Tuning an antibody Fv against a CBS domain protein

An arginine stands at the start of a loop, directly after another that closes a helix. It marks the site considered here, on a CBS domain-containing protein from Alphaproteobacteria. All structures and outcomes below come from computation, and none from experiment.

Target: MNIAQIIAHRDAGVVTCRADHSVAEAVALLRAHQIGAMPVVDETGAVQGIFSERDVIRCLDELGADALSAPVSDAMTSPPVTASPQMSEPEALGLMTMRRIRHLPVVENGRMIDFVSIGDLVKAHIDQIEQEASEMRNYIRSA

Starting Fv: VH: QVQLQESGPGLVEPSGTLSLTCAVSGGSVGGDAPSTWVRQTPGTGLEWIGEIYNDGNANYNPSLKSRVTISVDKSKNQFSLKLSSVIAADTAAYYCARLSIRRYSLEYWGQGTLVTVSS VL: DIQMTQSPSSLSASVGDRVSITCRASQNIGKFLNWYQQKPGKAPKLLINAGTRLQSGVPSRVSGSGSGTDFTLTISSLQSEDFATYYCQQTYSTPWTFGQGTKVEIK

This is the structural model for those sequences.
């Protein structure tokens, strides 16, 4: 299974922010949408970085009281680790584990087309295993 | 601000063990940022030795992996480097450093300490 | 291992000159490229991450460009404090590797 297959039926409408937003504004977006991370995109839809709750914690550790007024560009993780639609699901999970990242922008032709969590990929992997097991049981019964 | 300071013997005999400690101040050795060792010689330049995360997971340069151990002591806010079976080519300035996850770059460096491998 | 090749290995320049240093990766590293400045007896100092992203406190005469395999560090009007050795580094794949360095000297 590759990333394109995993995202094929997902809704568009990824919550994003801009590099020149304040950390406080970006935190408000994360809270309002009940999400732990979002991509930072420019006017063309190109991914500049990822902004997450963990980035807020690091920013507070590094900048102290000034963290919330800092621009997202200072706090975000950049460069972003990204996936192509052609990347296999095990490759994506392996990459996320190695880099210790929980979210992966999916980029095609320089634009973000989706934003997947490690949970999304784990669920897809588990669903694949369960489907294969079910098909094998049905084959055995019918044979 | 995070500050790093190397300490340890400046002279090690061949086949011995190079042992260095990095003291961290202005922040904790813990968290999700890995603690890193880099070395430098005038002839070979900068070489990444390896890194360790606060959960004990380490990544080492394959060229050194059989001889290197990096460890963390959270109670002392320190991390360390041991390089066994040293040879003359291990003579270098040794730096501790900290990777910035948000930049994927070595943002904080110690001042460096010269270690000479000589009898 | 990804090899990082810098060019030139050294250059001589005067205050006010424009200088450029190139760094080539042996494979595509996207934008996982850092530039460091090092003065004698000091640790390297991060100038640029992500190929182009200038660090806080670094003067605007310093800039970076490129992605993939070919990267350039440019100093548009060299100042006395810019005479140093410059290193590129990739953080795409372990082991993290550095270029050999470029020494910028007073002409």
């Amino acid at each position: 299974m590759n990333i394109a297959q995993i995202i094929a039926h997902r809704d568009a409408g990824v919550v994003t922010c801009r590099a020149d937003h304040s950390v406080a504004e970006a935190v408000a977006l994360l809270r309002a949408h009940q999400i732990g991370a979002m991509p930072v995109v420019d006017e063309t839809g190109a991914v500049q970085g990822i902004f997450s709750e963990r980035d807020v914690i690091r920013c507070l550790d590094e900048l102290g009281a000034d963290a919330l007024s800092a621009p997202v560009s200072d706090a975000m993780t950049s460069p972003p680790v990204t996936a192509s639609p052609q990347m296999s699901e095990p490759e994506a999970l392996g990459l996320m584990t190695m880099r210790r990242i929980r979210h992966l922008p999916v980029v095609e032709n320089g634009r973000m087309i989706d934003f997947v969590s490690i949970g999304d990929l784990v669920k897809a992997h588990i669903d694949q295993i369960e489907q294969e097991a079910s098909e094998m049981r049905n084959y055995i019964r019918s044979a | 601000q995070v500050q790093l300071q190397e300490s340890g013997p400046g002279l090690v005999e061949p086949s011995g063990t190079l042992s260095l400690t990095c003291a961290v101040s202005g922040g904790s050795v813990g968290g999700d940022a890995p603690s890193t060792w880099v070395r430098q010689t005038p002839g070979t330049g900068l070489e990444w030795i390896g890194e360790i995360y606060n959960d004990g997971n380490a990544n080492y340069n394959p060229s050194l992996k059989s001889r290197v151990t990096i460890s963390v002591d959270k109670s002392k806010n320190q991390f360390s480097l041991k390089l066994s079976s040293v040879i003359a080519a291990d003579t270098a300035a040794y730096y501790c450093a900290r990777l910035s996850i948000r930049r994927y770059s070595l943002e904080y460096w110690g001042q460096g300490t010269l270690v000479t491998v000589s009898s | 291992d990804i090899q990082m090749t810098q060019s030139p290995s050294s250059l001589s320049a005067s205050v006010g000159d424009r200088v450029s240093i190139t760094c080539r990766a042996s494979q595509n590293i996207g934008k996982f490229l850092n530039w460091y400045q090092q003065k004698p007896g000091k640790a390297p100092k991060l100038l640029i991450n992500a190929g182009t992203r200038l660090q806080s406190g670094v003067p605007s005469r310093v800039s970076g460009s490129g992605s993939g395999t070919d990267f350039t560090l440019t100093i548009s009007s060299l100042q006395s404090e810019d005479f140093a050795t410059y290193y590129c580094q990739q953080t795409y794949s372990t082991p993290w590797t550095f270029g050999q360095g470029t020494k910028v000297e007073i002409k």

Numbering is sequential along each chain and follows no antibody scheme. Binder residues are marked VH or VL, and unmarked residues are the target's. At the start, VH Asp32 pairs with Arg58, VH Asp55 with Arg100, and VH Arg102 with Glu62. Each mutant is built on the incumbent, the best design so far, and compared with it.

What do VL Phe32Tyr in CDR-L1 and VL Ser93Lys in CDR-L3 do?

Prediction: Together they are strongly deleterious. VL Phe32 rests against Pro79, Val81 and Arg99, while VL Ser93 only grazes Arg99. A hydroxyl beside nonpolar residues or a lysine near an arginine could each be costly, but the mutant has no reliable pose to check.

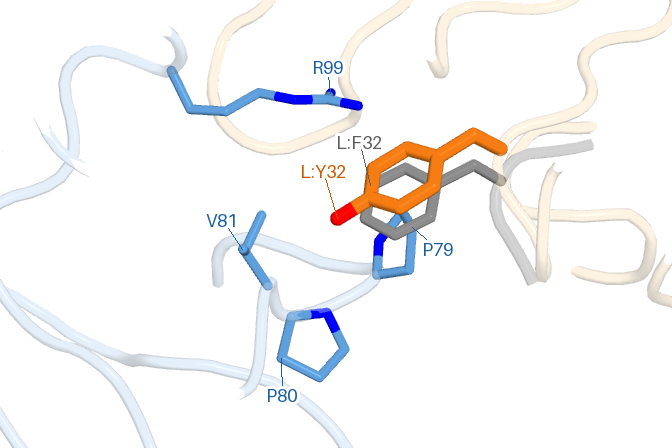
VL Phe32Tyr near Pro79, Val81 and Arg99, with the old side chain in gray, the new in orange and target residues in blue. Dashes in these pictures mark polar contacts in a single prediction; the text counts only contacts that most of the models share.

How does VH Tyr104Trp in CDR-H3 fare?

Prediction: It is beneficial and becomes the incumbent. The tryptophan keeps the tyrosine's contacts with Pro79 and Arg99 but loses Thr77. Its broader ring may cover proline and arginine better. An unfavorable approach of VH Glu107 to Glu62 also disappears.

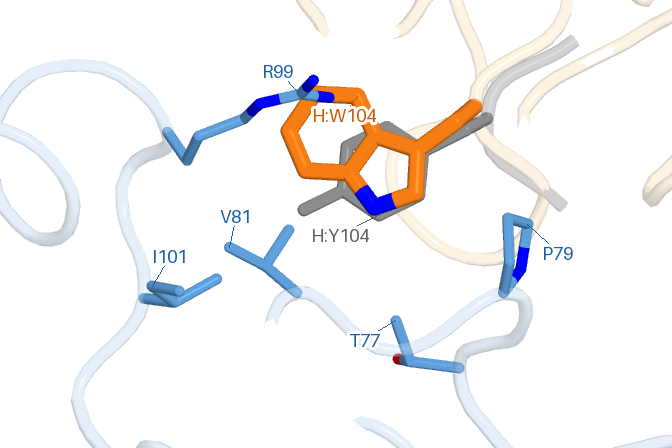
VH Tyr104Trp with Thr77, Pro79 and Arg99.

What about VH Arg103Lys in CDR-H3 with VL Phe32Trp?

Prediction: This mutant is expected to be a far weaker binder. VH Arg103 only brushes Asp74, Ser78 and Pro79, whereas VL Phe32 sits against Pro79, Val81 and Arg99. Tryptophan may crowd that spot, though no dependable pose emerges and neither substitution is isolated.

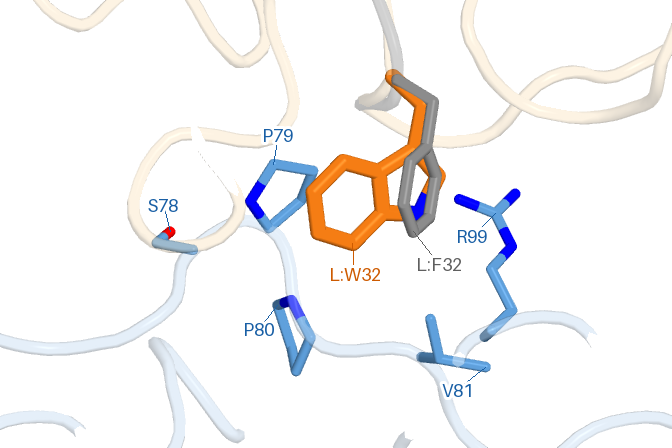
VL Phe32Trp laid onto the earlier design's pose, beside Pro79, Val81 and Arg99.

What happens with VH Arg103Gly?

Prediction: The modelled interaction gets weaker. The glycine makes a backbone hydrogen bond with Ser78, as does VH Ile101, but VH Arg102 and VL Asn49 lose their bonds to that residue. Although the arginine makes little contact, it may help hold CDR-H3 in shape.

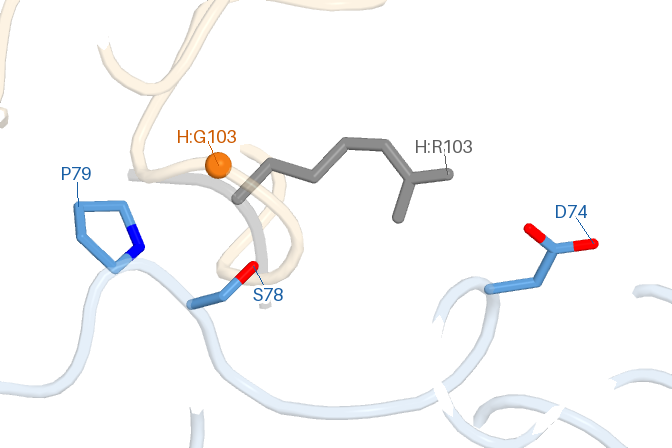
VH Arg103Gly near Asp74, Ser78 and Pro79.

What follows from VH Asp55Tyr in CDR-H2 and VL Tyr92Ile in CDR-L3?

Prediction: The pair is highly deleterious. VH Tyr55 lies against Arg100 but cannot replace the aspartate's salt bridge, while VL Ile92 retains the backbone hydrogen bond to Arg99. The lost charge pairing is the likelier cause, though it is not tested alone.

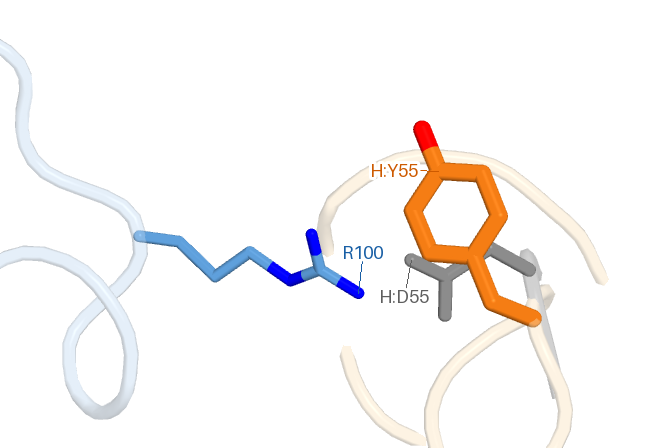
VH Asp55Tyr beside Arg100.

How do VH Pro34Ala in CDR-H1 and VH Arg102Asn in CDR-H3 compare with the incumbent?

Prediction: A stronger binder is expected, and both are carried forward. VH position 34 has no lasting target contact either way. The asparagine gives up the arginine's Glu62 salt bridge and its contacts with Asp74 and Met76. It keeps the Ser78 backbone bond and settles against Arg58 and Thr77, while VH Ile101 reaches Arg100. A short neutral side chain may suit the neighborhood of Arg58, but the alanine could contribute too.

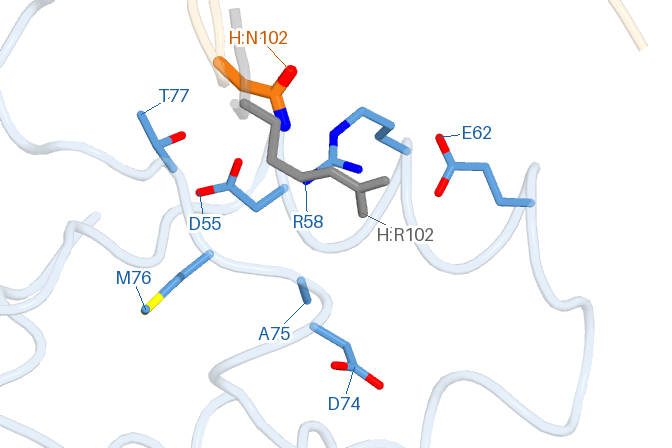
VH Arg102Asn among Arg58, Glu62, Asp74 and Thr77.

What comes of VH Arg103Lys, VH Trp104Arg, VL Phe32Trp and, in CDR-L2, VL Arg53Ile?

Prediction: The modelled interaction gets much weaker, with no trustworthy pose. In the incumbent, VH Arg103 bonds to the backbone of Asp74 and Met76, VL Arg53 bonds to that of Ser73, and both aromatic rings lean on Arg99. An arginine replacing one ring might repel Arg99, but the blame cannot be divided.

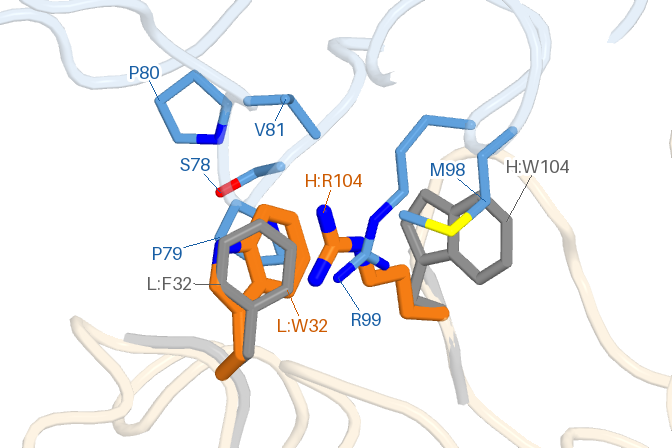
VL Phe32Trp and VH Trp104Arg laid onto the earlier design's pose, near Pro79, Val81 and Arg99.

What about VH Asp32Ser in CDR-H1, VH Asp55Asn and VH Asn57Tyr in CDR-H2, and VL Phe32Leu?

Prediction: The set is severely deleterious and yields no reliable pose. It removes the charge that pairs VH Asp55 with Arg100, along with the ring against Pro79, Val81 and Arg99. Either loss could matter. VH Asp32 and VH Asn57 only skim Arg54 and Arg100, respectively, in the incumbent.

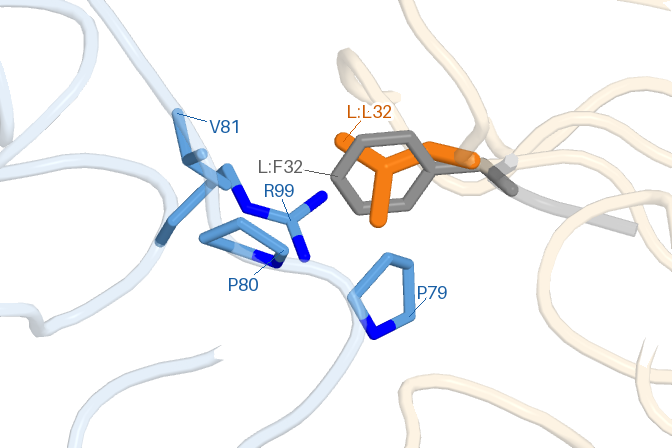
VL Phe32Leu near Pro79, Val81 and Arg99.

What do VH Gly31Ser in CDR-H1, VH Tyr53Asp and VH Asn57Gly in CDR-H2, and VL Leu33Phe in CDR-L1 do?

Prediction: The modelled interaction gets stronger, and this mutant takes over as incumbent. The pose shifts. VH Ser31 hydrogen-bonds to Asp61, where glycine had no steady contact, and the VH Ser28 backbone joins it. VH Asp53 adds a salt bridge to Arg100, which the tyrosine only lay against. VH Glu51 also pairs with Arg100 as VH Asp55 lets go, and the VH Gly57 backbone bonds to it. VL Phe33, like the leucine, stays off the target. Surrounding Arg100 with acceptors plausibly helps, but the gain belongs to the whole set.

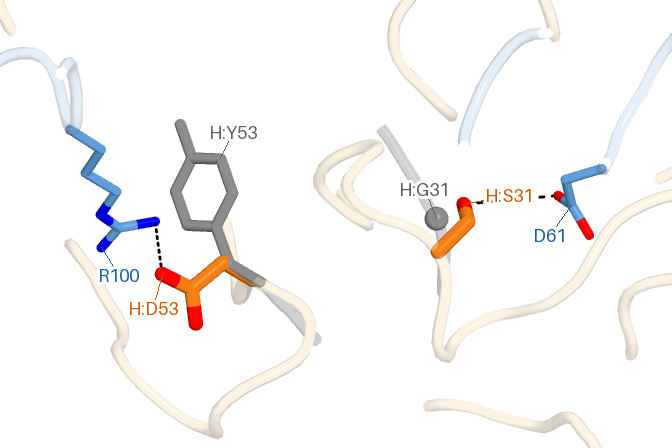
VH Tyr53Asp and VH Gly31Ser with Arg100 and Asp61, the old binder laid onto the new pose.

How do VH Gly27Ala in CDR-H1, VH Asp53Tyr, VH Tyr108Val in CDR-H3 and VL Phe32Leu fare?

Prediction: A much weaker binder is expected. VH Tyr53 forfeits its Arg100 salt bridge, although VH Asp55 regains one. VH Val108 lacks the tyrosine's hydrogen bond to Glu62, and VL Leu32 keeps Pro79 and Val81 but misses Arg99. The pose moves, and CDR-H1 loses its bonds to Asp61 and the light touch VH Gly27 had there. These losses may add up.

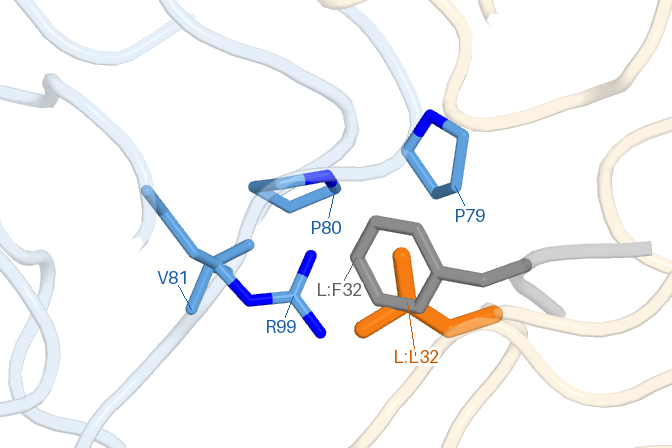
VL Phe32Leu with Pro79, Val81 and Arg99.

What does VL Arg53Ile do by itself?

Prediction: It is deleterious. The arginine hydrogen-bonds to the Ser73 backbone and forms a salt bridge with Asp74, and isoleucine can do neither. The pose shifts and the distant CDR-H1 bonds to Asp61 vanish, suggesting that this arginine helps orient the whole Fv.

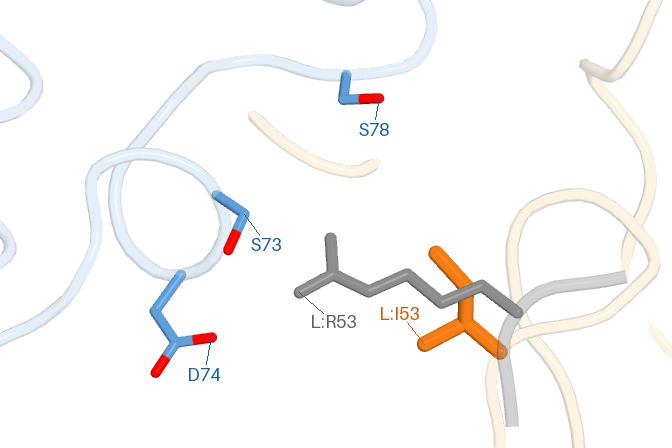
VL Arg53Ile near Ser73, Asp74 and Ser78.

What happens with VH Arg103His and VH Trp104Asp?

Prediction: The modelled interaction weakens sharply, and the pose becomes uncertain. VH Arg103 lies along Arg58 and Thr77, despite the like charge of Arg58, and bonds to the Arg99 backbone. VH Trp104 now covers Thr77, Ser78, Pro79, Arg99 and Ile101 and bonds to the Pro79 backbone. A small charged aspartate probably cannot fill that space, though the histidine may share the cost.

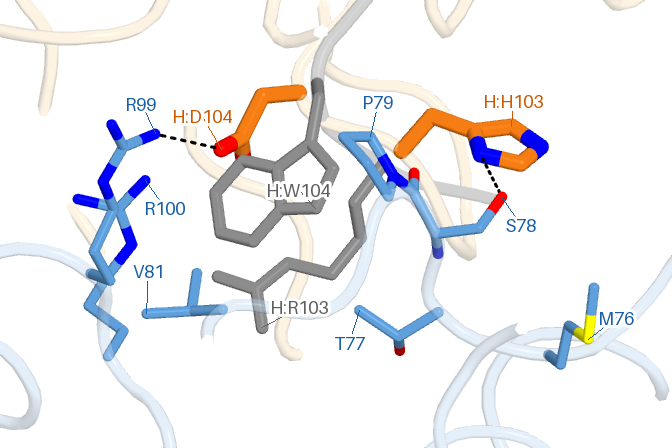
VH Arg103His and VH Trp104Asp near Thr77, Pro79 and Arg99.

And VL Phe32Tyr on its own?

Prediction: It is strongly deleterious. The ring keeps Pro79, Val81 and Arg99, and the tyrosine even adds hydrogen bonds to the backbone of Pro80 and Val81. Yet the pose shifts, and VH Ile101 loses its Arg58 backbone bond and its contact with Cys59. The local contacts do not explain the drop; accommodating the hydroxyl may pull the rest out of place.

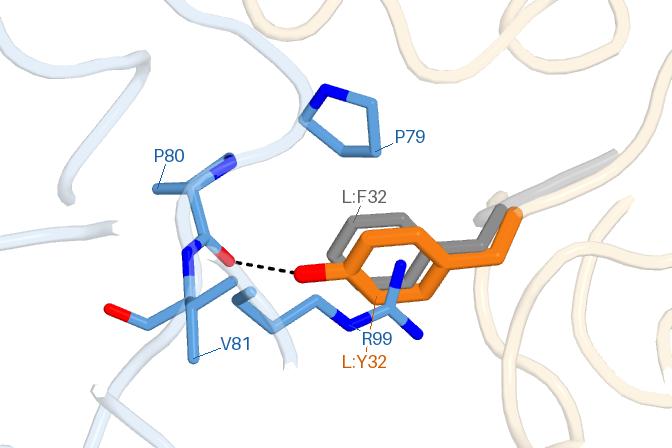
VL Phe32Tyr with Pro79, Pro80, Val81 and Arg99.

What about VH Ser28Asn in CDR-H1 with VL Phe32Glu?

Prediction: Binding is expected to be far weaker, and no credible pose forms. VH Ser28 bonds to Asp61 through its backbone, which asparagine could in principle still do. Glutamate might pair with Arg99 but is a poor match for Pro79 and Val81, making it the likelier, though unconfirmed, cause.

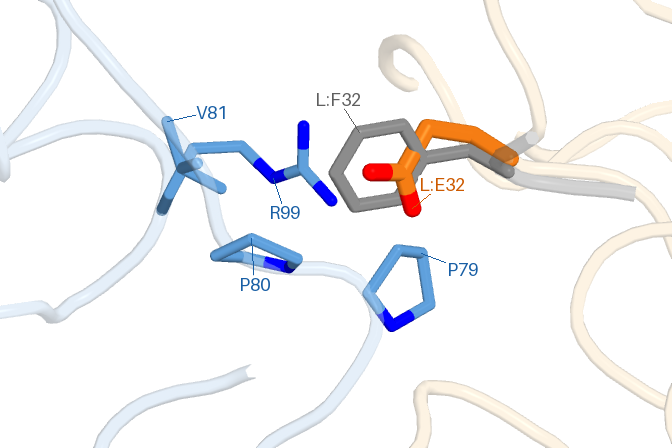
VL Phe32Glu laid onto the earlier design's pose, beside Pro79, Val81 and Arg99.

What does VH Gly57Ser do?

Prediction: It is roughly neutral, so the incumbent stays. The hydrogen bond to Arg100 comes from the backbone and survives. Around Arg58, the VH Asp32 salt bridge and VH Ile101 backbone bond give way to contacts from VH Ala33 and VH Leu99, with no clear net effect.

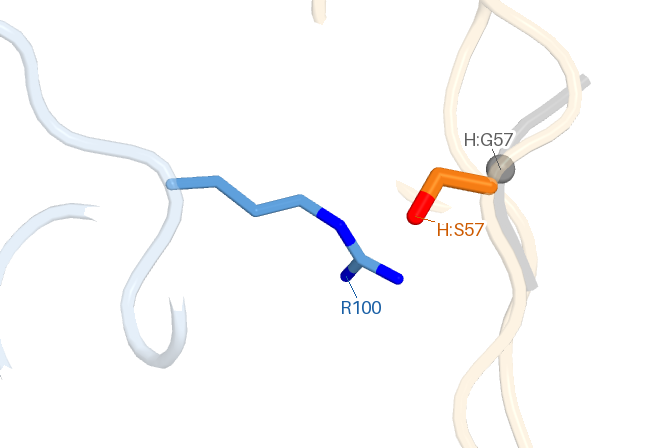
VH Gly57Ser beside Arg100.

The best design overall carries VH Gly31Ser, VH Pro34Ala, VH Tyr53Asp, VH Asn57Gly, VH Arg102Asn, VH Tyr104Trp and VL Leu33Phe. It is predicted to be a far stronger binder than the start, with a confidently modelled interface.

Final Fv: VH: QVQLQESGPGLVEPSGTLSLTCAVSGGSVGSDAASTWVRQTPGTGLEWIGEIDNDGGANYNPSLKSRVTISVDKSKNQFSLKLSSVIAADTAAYYCARLSINRWSLEYWGQGTLVTVSS VL: DIQMTQSPSSLSASVGDRVSITCRASQNIGKFFNWYQQKPGKAPKLLINAGTRLQSGVPSRVSGSGSGTDFTLTISSLQSEDFATYYCQQTYSTPWTFGQGTKVEIK

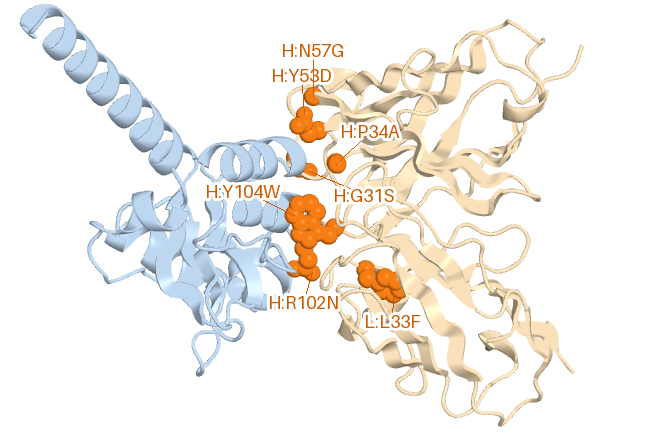
The whole final complex, with the target pale blue, the binder pale orange and side chains that differ from the start as orange spheres.

The predictions favor aromatic cover for the patch around Pro79 and Arg99: tryptophan at VH 104 and phenylalanine at VL 32. Every mutant replacing that phenylalanine fares far worse, although only tyrosine is tried alone. They also favor acidic partners for Arg100, supplied by VH Glu51 and VH Asp53, and arginine at VL 53 for Ser73 and Asp74.

The preferred design further has asparagine at VH 102 bonding to the target backbone between Ser73 and Ser78, and hydroxyl groups at VH 31 and VH 108 for Asp61 and Glu62, though none is tested singly. VH 57 accepts glycine or serine. The models argue against glycine at VH 103, against trading charge pairs for uncharged bulk, and against adding a local hydrogen bond at the expense of the overall pose.